# Side-chain replacements in a nanobody against a DUF2591 protein

The target is a DUF2591 domain-containing protein from Alteromonadaceae, possibly a single domain of it. The binder is a nanobody of 120 residues, numbered sequentially rather than by an antibody scheme. All structures and outcomes here are computed predictions, which real binding may not follow.

Target sequence: MSIEHLELLRNALERSKWHVVNELPGNDYDISAYWEVARPNGIPKFTIAFSGRDDLKTLPIEKAYGCHVVGHENIGCYFGRVNKSYRDELDSFIKVVVSEIT

Starting nanobody: EVQLVESGGGLVQAGGSLRLSCAASGFTSRIIRSTWYRQAPGKEREWVAAIYWFGGKTYADSVKGRFTISRDNSKNTVYLQMNSLKPEDTAVYYCNVLVIGDDDDDYEYWGQGTQVTVSS

Predicted starting complex, target first:
């Protein structure tokens, strides 16, 4: 497993002038990590939760299979595996973030 | 070995309601997204509604406010509640499930379809 999808996500946020301002540990259940994301002046701000659970344990962030915006039930991104273009999923995610979190 | 069985279709008068079910069996994997599609005769298959692992739900504009997707994880079953049905909703409805397997690869599975016919 590679951290390439995390770097792509961070870069896509940055290109849209969203900055990861904090990286927090996940929970003991199904969240691998949280990222706090903000505009350059700190407002608005939102949180991305990374999903990863393998049977009885939470997976590290680099093995998370997707993410979603906390408090926004319809804003999420599946990272894809072998047969999916993560870039298309990412582009759609950023578009929704830009349009709905303003 | 994964099997999806749709049920709940049938003939109903316009304005009526039906609830479709998609029961999944043979899963040892995590379900990422469950989707209902439909296909009317002579038309391309069209996306209707989806529910994601995090609980997010999305709907085609043509069904918003009338259809509701939901999930019962204890039964590995996804539902489509269809209210205020119109003749234009007549189609074969298909369940599609995207999963992550134990090999960390993703897979899509389709059900056989269930017919919904809405008479005027």
């Amino acid at each position: 497993m590679s951290i390439e999808h995390l770097e792509l996500l961070r870069n896509a946020l940055e290109r849209s002038k969203w900055h990861v301002v904090n990286e927090l540990p996940g929970n003991d259940y199904d969240i691998s990590a949280y990222w706090e994301v903000a505009r350059p002046n700190g407002i608005p701000k939102f949180t991305i939760a990374f999903s990863g659970r393998d049977d009885l344990k939470t997976l590290p962030i680099e093995k998370a299979y997707g993410c979603h915006v906390v408090g926004h039930e319809n804003i999420g991104c599946y990272f894809g595996r072998v047969n999916k273009s993560y870039r298309d999923e990412l582009d759609s995610f950023i578009k929704v973030v830009v349009s709905e979190i303003t | 070995e994964v099997q999806l069985v749709e049920s709940g279709g049938g003939l109903v008068q316009a304005g009526g309601s039906l609830r479709l079910s998609c029961a999944a069996s043979g899963f040892t994997s995590r379900i990422i997204r469950s989707t209902w599609y439909r296909q009317a005769p002579g038309k391309e298959r069209e996306w209707v509604a989806a529910i994601y692992w995090f609980g997010g739900k999305t709907y085609a504009d043509s069904v918003k406010g009338r259809f509701t997707i939901s999930r019962d994880n204890s039964k590995n079953t996804v539902y489509l509640q269809m209210n205020s049905l119109k003749p234009e909703d007549t189609a074969v409805y298909y369940c599609n499930v995207l999963v992550i397997g134990d090999d960390d690869d993703d897979y899509e599975y389709w059900g056989q379809g269930t017919q919904v016919t809405v008479s005027s």

In the starting model, the nanobody's CDR2 loop lies across the target's strands through Trp53 and Phe54. Ile32 of CDR1 and Leu98 and Ile100 of CDR3 rest against a pair of target tyrosines, Tyr65 and Tyr78. A run of aspartates in CDR3 meets the target loop carrying Arg81 and Val82. Each step makes one replacement in the parent, meaning the best design so far.

## Asp104 to Asn

What happens when CDR3's Asp104, which forms a salt bridge with the target's Arg81, becomes neutral Asn?

Predicted binding is essentially unchanged, and the parent stays. Asn104 hydrogen-bonds to the backbone of target Lys63. Elsewhere, nanobody Tyr52 gains a hydrogen bond to target Glu89, while nanobody Asp105 leaves target Val82. The salt bridge appears replaceable.

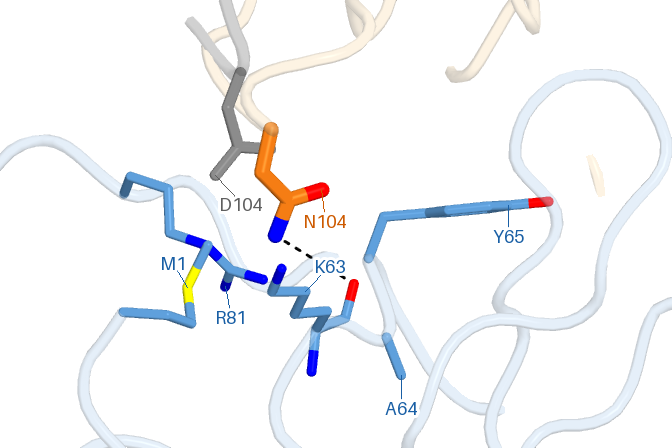
Asp104 to Asn near target Lys63 and Arg81, with the old side chain gray, the new one orange and target residues blue. Here and below, any dashes link polar atoms that lie close in one sampled model; the text follows the consensus of the predictions, so the two can differ.

## Asp106 to Asn

Asp106, further along CDR3, hydrogen-bonds to the target's Tyr78 and leans on its Arg81. How does Asn do here?

The modelled interface deteriorates, with no reliable pose to inspect, and Asp is retained. Since Asn is nearly the same size, the likely loss is the carboxylate, a strong hydrogen-bond acceptor suited to a site beside arginine.

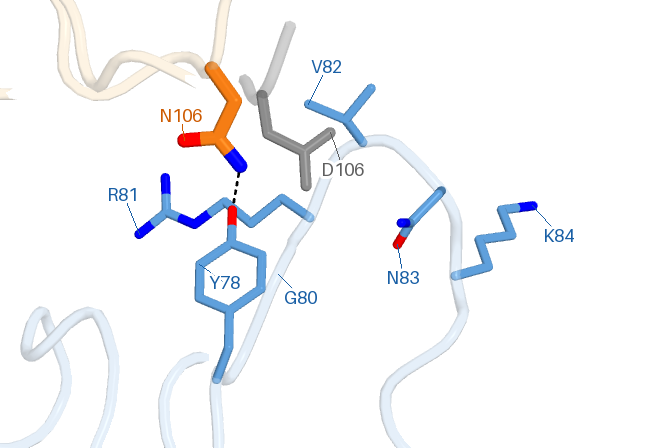
Asp106 to Asn beside target Tyr78, Arg81 and Val82.

## Ile32 to Met

CDR1's Ile32 sits against the target's Tyr65 and Tyr78. What does Met make of that position?

It comes out behind in the prediction and is dropped. Its placement on the target is uncertain, but a compact, branched side chain may fit these rings better than a long, flexible one.

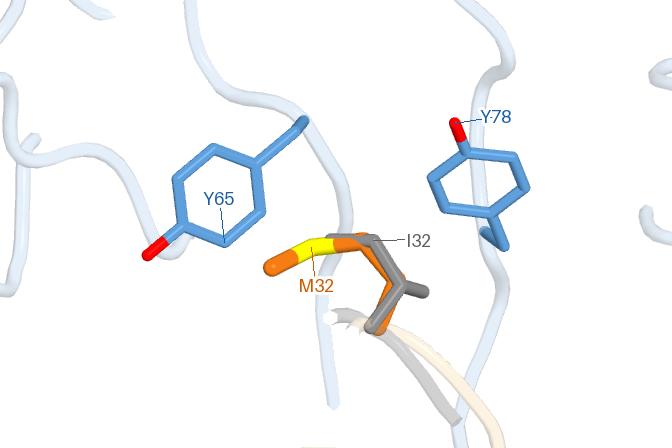
Ile32 to Met with target Tyr65 and Tyr78.

## Trp53 to Tyr

Trp53 in CDR2 hydrogen-bonds to target Ser51 and covers it along with target Tyr65, Gly66, Cys67 and Tyr78. What follows from changing it to Tyr?

The variant is inferior by the score, so Trp remains. No dependable binding arrangement emerges. A glycine in a strand leaves a flat opening for a broad ring, and Tyr probably cannot match both the indole's coverage and its hydrogen-bond geometry.

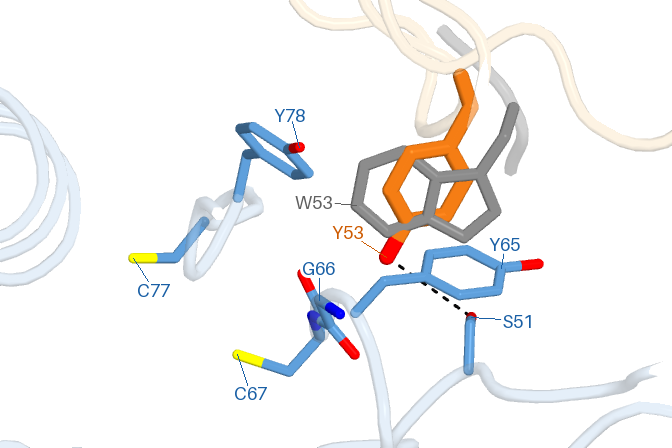
Trp53 to Tyr over target Ser51, Tyr65, Gly66 and Tyr78.

## Gly56 to Arg

The backbone of CDR2's Gly56 hydrogen-bonds to the backbone of target Glu73. What if Arg takes its place?

Predicted binding is greatly reduced, the pose becomes uncertain, and Gly stays. Although Arg complements glutamate in charge, the original contact is between main chains. A side chain may crowd that approach or disturb the turn.

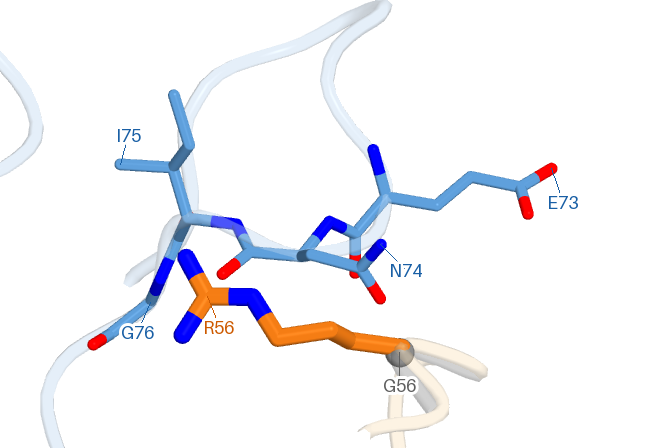
Gly56 to Arg laid onto the parent's pose near target Glu73 and Asn74.

## Gly55 to Ile

Neighboring Gly55 only grazes the target's Glu73. How does Ile fare there?

This replacement is computed to be unfavorable and is set aside. The model cannot place the variant with confidence. With so little direct contact to lose, the cause may be loop shape, since glycine allows backbone angles that Ile resists.

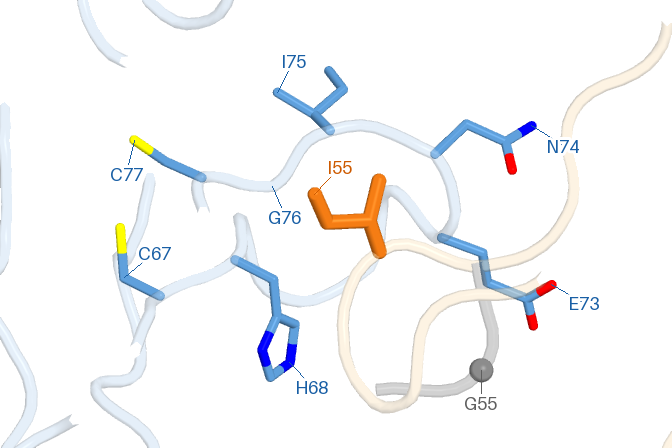
Gly55 to Ile laid onto the parent's pose near target Glu73, Asn74 and Ile75.

## Gly55 to Thr

And if Gly55, at the fringe of target Glu73, becomes the smaller, polar Thr?

The design again falls behind the parent in the prediction, without a trustworthy pose. Thr and Ile both branch next to the backbone, which suggests a steric or conformational problem regardless of polarity.

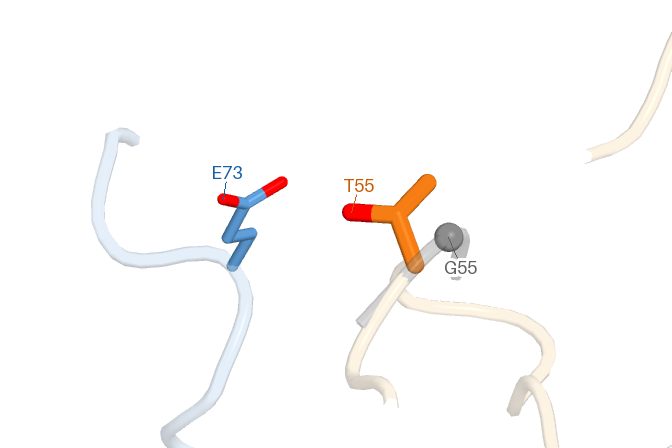
Gly55 to Thr next to target Glu73.

## Asp104 to Ile

What does hydrophobic Ile do in place of Asp104, the salt-bridge partner of target Arg81?

The prediction is about level, and the parent is kept. Ile104 rests on target Lys63 and makes a backbone hydrogen bond to Arg81. Nanobody Asp103 and Asp105 form salt bridges with those two residues, respectively. Meanwhile, nanobody Lys57 loses its hydrogen bond to target Asn74, and Asp105 and Asp106 lose packing on target Val82 and Arg81. Neighboring acids seem able to cover for Asp104.

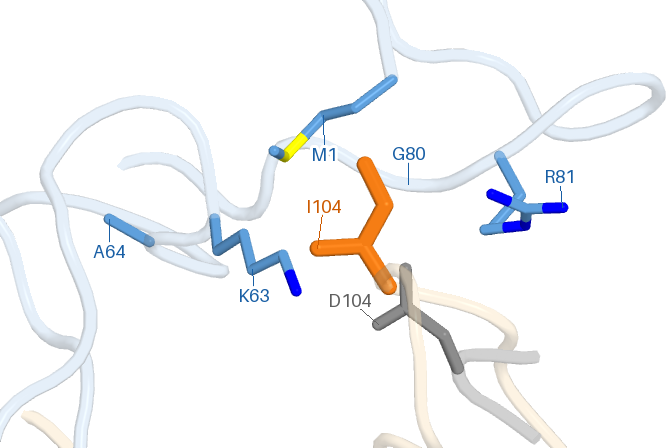
Asp104 to Ile near target Lys63 and Arg81.

## Phe54 to Val

CDR2's Phe54 nestles among the target's His68, Glu73, Ile75 and Gly76. What is the effect of Val?

The modelled interface deteriorates sharply, and Phe is retained. There is no firm pose to examine, but Val is probably too short to fill the space over Gly76 and reach His68.

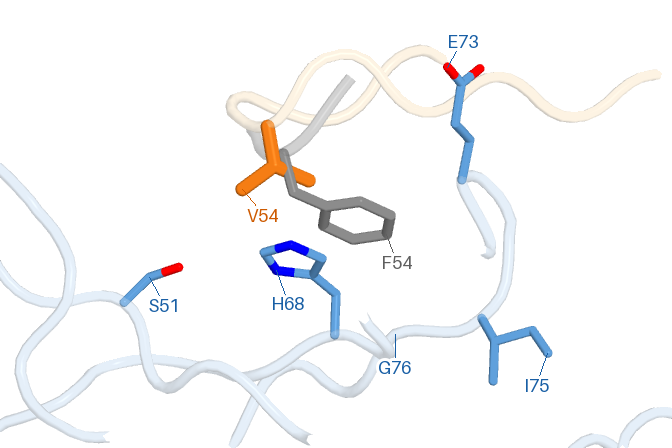
Phe54 to Val laid onto the parent's pose among target His68, Glu73, Ile75 and Gly76.

## Gly56 to Asp

How does Asp compare with Gly56, whose backbone pairs with that of target Glu73?

It is far inferior by the score, yields no convincing pose and is discarded. Repulsion from Glu73 could contribute, but positive Arg also fares badly. The simpler inference is that this position suits having no side chain.

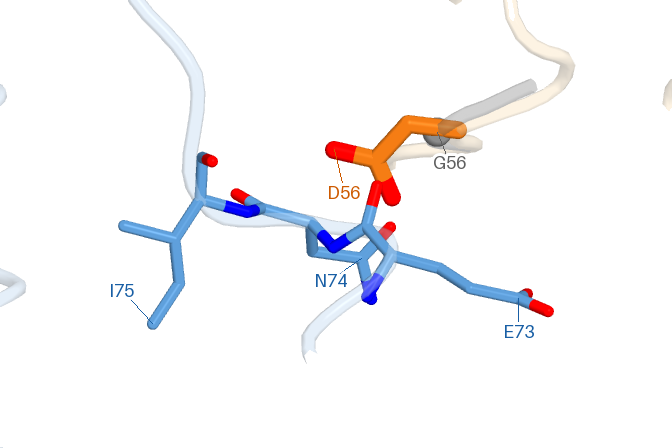
Gly56 to Asp laid onto the parent's pose beside target Glu73, Asn74 and Ile75.

## Phe54 to Leu

What about Leu for Phe54, in the site lined by target His68, Glu73, Ile75 and Gly76?

Predicted binding is again much reduced, with the docking left uncertain, so the parent stands. Leu is larger than Val and still hydrophobic, so the site seems to call for the reach or flat face of an aromatic ring.

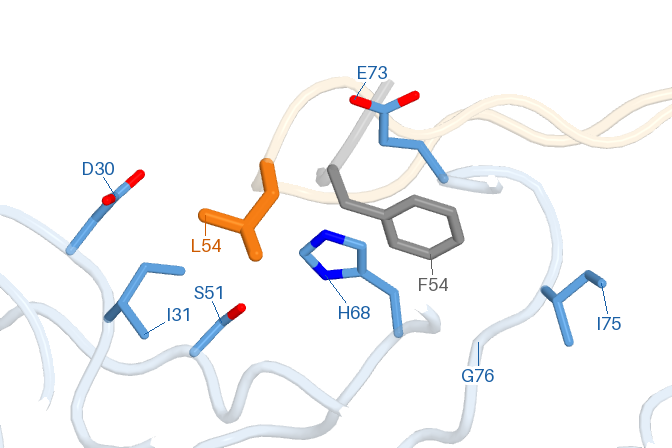
Phe54 to Leu among target His68, Glu73, Ile75 and Gly76.

## Trp53 to Asn

Trp53 both covers the target's strands and hydrogen-bonds to its Ser51. How does the small, polar Asn perform?

It comes out far behind in the prediction and goes no further. The pose is unresolved. Asn can donate a hydrogen bond but covers little surface, and its larger setback compared with Tyr suggests that ring area matters.

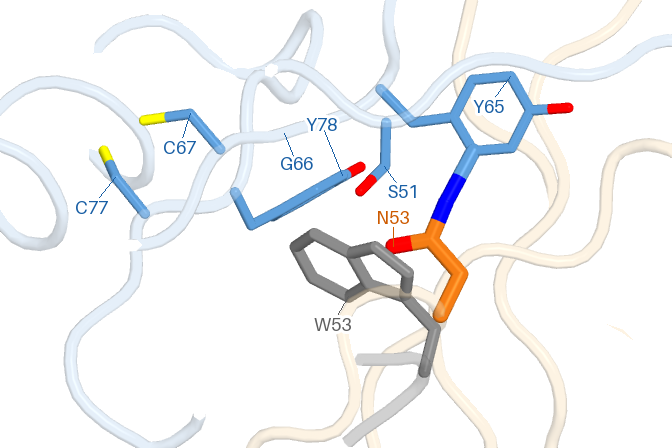
Trp53 to Asn over target Ser51, Tyr65, Gly66 and Tyr78.

## Asp106 to Leu

What happens when Leu replaces Asp106, against target Tyr78 and Arg81?

The change is computed to be strongly unfavorable, and Asp stays. No pose is reliable. Leu offers neither charge nor a side-chain hydrogen bond, which may explain why it does worse than Asn.

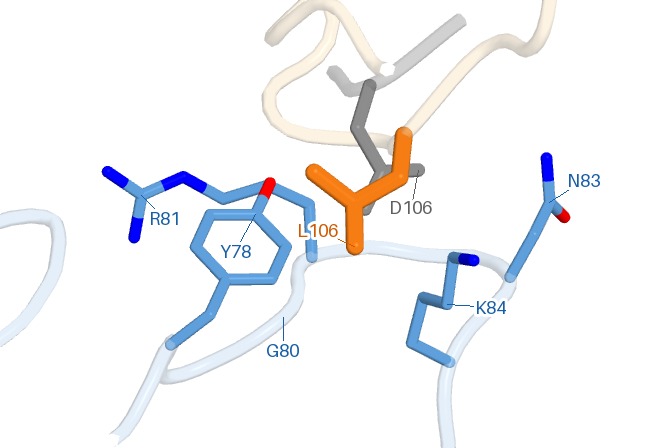
Asp106 to Leu laid onto the parent's pose near target Tyr78 and Arg81.

## Leu98 to Ile

Leu98 in CDR3 lies against the target's Tyr78. What comes of swapping it for its isomer, Ile?

The modelled interface improves greatly, and this design becomes the parent. Ile98 touches target Val82 as well as Tyr78, and the pose shifts. Nanobody Arg30 gains salt bridges with target Asp30 and Asp54. Lost are the nanobody's Phe54 packing on target Glu73, its Lys57 bond to target Asn74 and its Asp104 salt bridge with target Arg81.

Branching nearer the backbone may fit the Tyr78 and Val82 surface better, though that local effect cannot be separated from the wider shift.

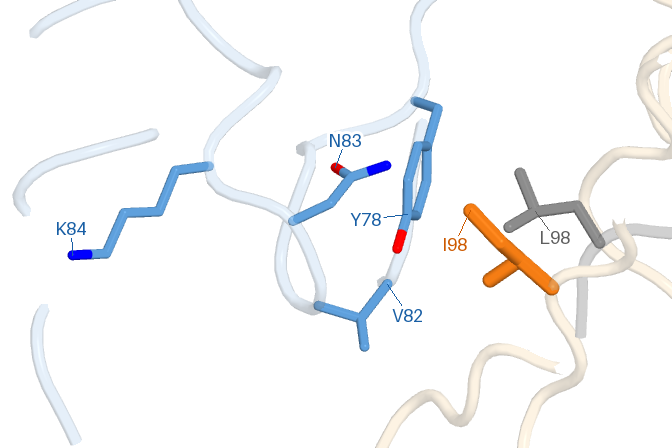
Leu98 to Ile beside target Tyr78 and Val82.

## Asp106 to Gly

In the new parent, Asp106 hydrogen-bonds to target Tyr78, forms a salt bridge with target Arg81, and presses against both and Val82. What if it becomes Gly?

Predicted binding is severely reduced, and the Ile98 parent is kept. The model finds no secure placement. Gly removes the side-chain contacts and may loosen the loop. Taken with Asn and Leu, this points to a need for the carboxylate.

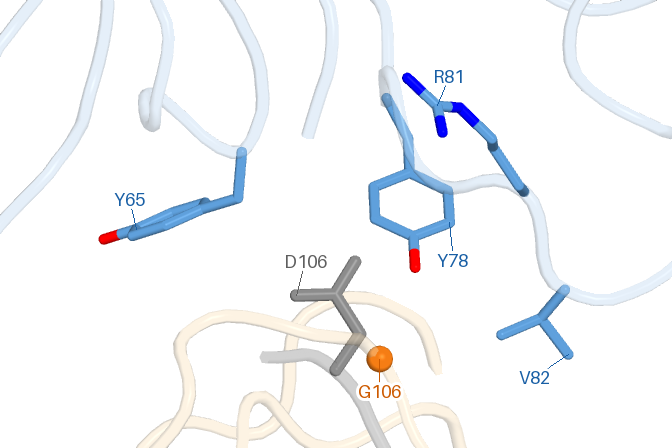
Asp106 to Gly near target Tyr78, Arg81 and Val82.

## Ile100 to Leu

CDR3's Ile100 now contacts the target's Arg53 and Tyr65. How does Leu compare?

The two are roughly tied by the score, so Ile remains. Leu100 keeps the contact with Tyr65 but not with Arg53. Hydrophobic cover of the tyrosine seems to be what counts, and either isomer supplies it.

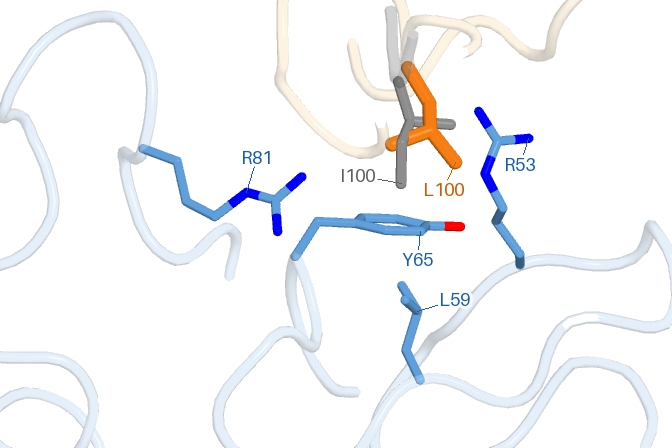
Ile100 to Leu with target Arg53 and Tyr65.

## Asp105 to Glu

Asp105 in CDR3 just brushes target Arg81. What does the longer Glu do?

Predicted binding hardly moves, and the parent is unchanged. Glu105 also only skims Arg81, while nanobody Asp104 picks up packing on target Arg53. At this peripheral position, extra reach with the same charge apparently matters little.

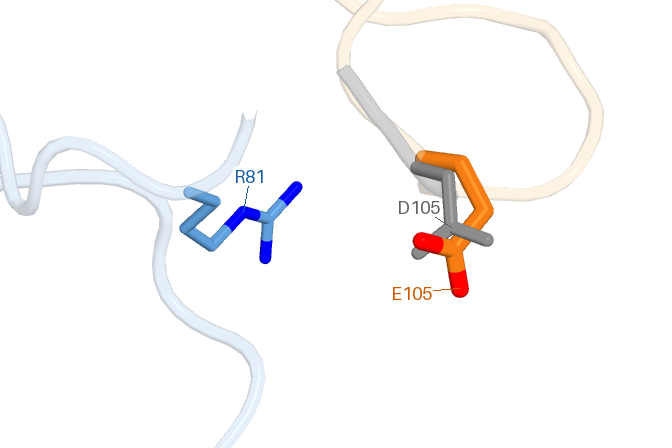
Asp105 to Glu near target Arg81.

## Arg33 to Leu

CDR1's Arg33, close to the like-charged target Lys84 at the start, forms a salt bridge with target Glu89 in the parent. What results from replacing it with Leu?

The variant comes out ahead in the prediction and is carried forward. Leu33 settles against target Tyr78. Nanobody Tyr52 stops packing on that ring, and nanobody Arg30 loses its salt bridge with target Asp30. Nonpolar contact with Tyr78 plausibly outweighs the Glu89 ion pair, and removing a positive charge near target Lys84 may also help.

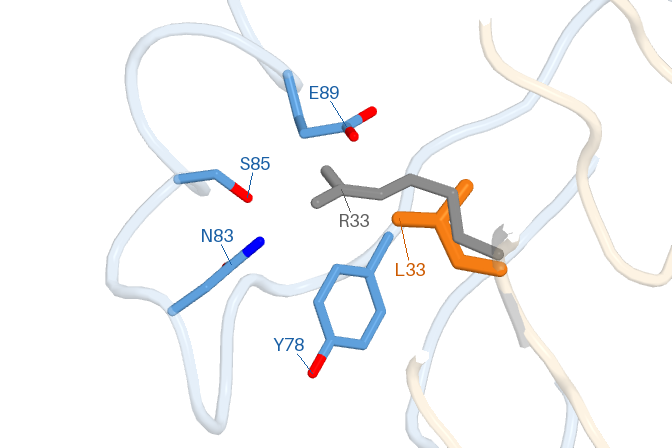
Arg33 to Leu near target Tyr78 and Glu89.

## The resulting design

The best design overall carries Leu98 to Ile and Arg33 to Leu. It is far superior to the start by the score, and its interface is predicted with confidence.

Final nanobody: EVQLVESGGGLVQAGGSLRLSCAASGFTSRIILSTWYRQAPGKEREWVAAIYWFGGKTYADSVKGRFTISRDNSKNTVYLQMNSLKPEDTAVYYCNVIVIGDDDDDYEYWGQGTQVTVSS

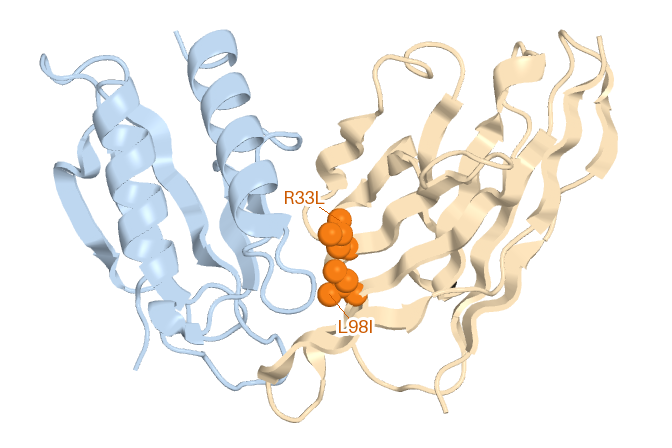
The final complex, with the target pale blue, the nanobody pale orange and the side chains that differ from the start as orange spheres.

## What this target wants from a binder

The predictions favor compact hydrophobic side chains around the target's Tyr78 and Tyr65. The nanobody's Ile32, Leu33 and Ile98 gather on Tyr78, with Ile98 extending to target Val82 and Asn83. Position 100 covers Tyr65 about equally well with Ile or Leu. Shape matters within this patch, where Ile is preferred to Leu at 98 and to Met at 32.

In CDR2, they favor large aromatic rings: Trp53 over target Ser51, Gly66 and their neighbors, and Phe54 against target His68, Ile75 and Gly76. Glycines are preferred at nanobody positions 55 and 56, the latter pairing with the backbone of target Glu73.

Among the CDR3 acids tested, the predictions single out Asp106, which engages target Tyr78 and Arg81, while positions 104 and 105 tolerate the changes tried. The final model also links nanobody Asp102 and Asp104 to target Arg53, and nanobody Tyr52 to target Glu89.

The changes to avoid, by these predictions, are shrinking nanobody Trp53 or Phe54, adding side chains at Gly55 or Gly56, and removing the carboxylate of Asp106.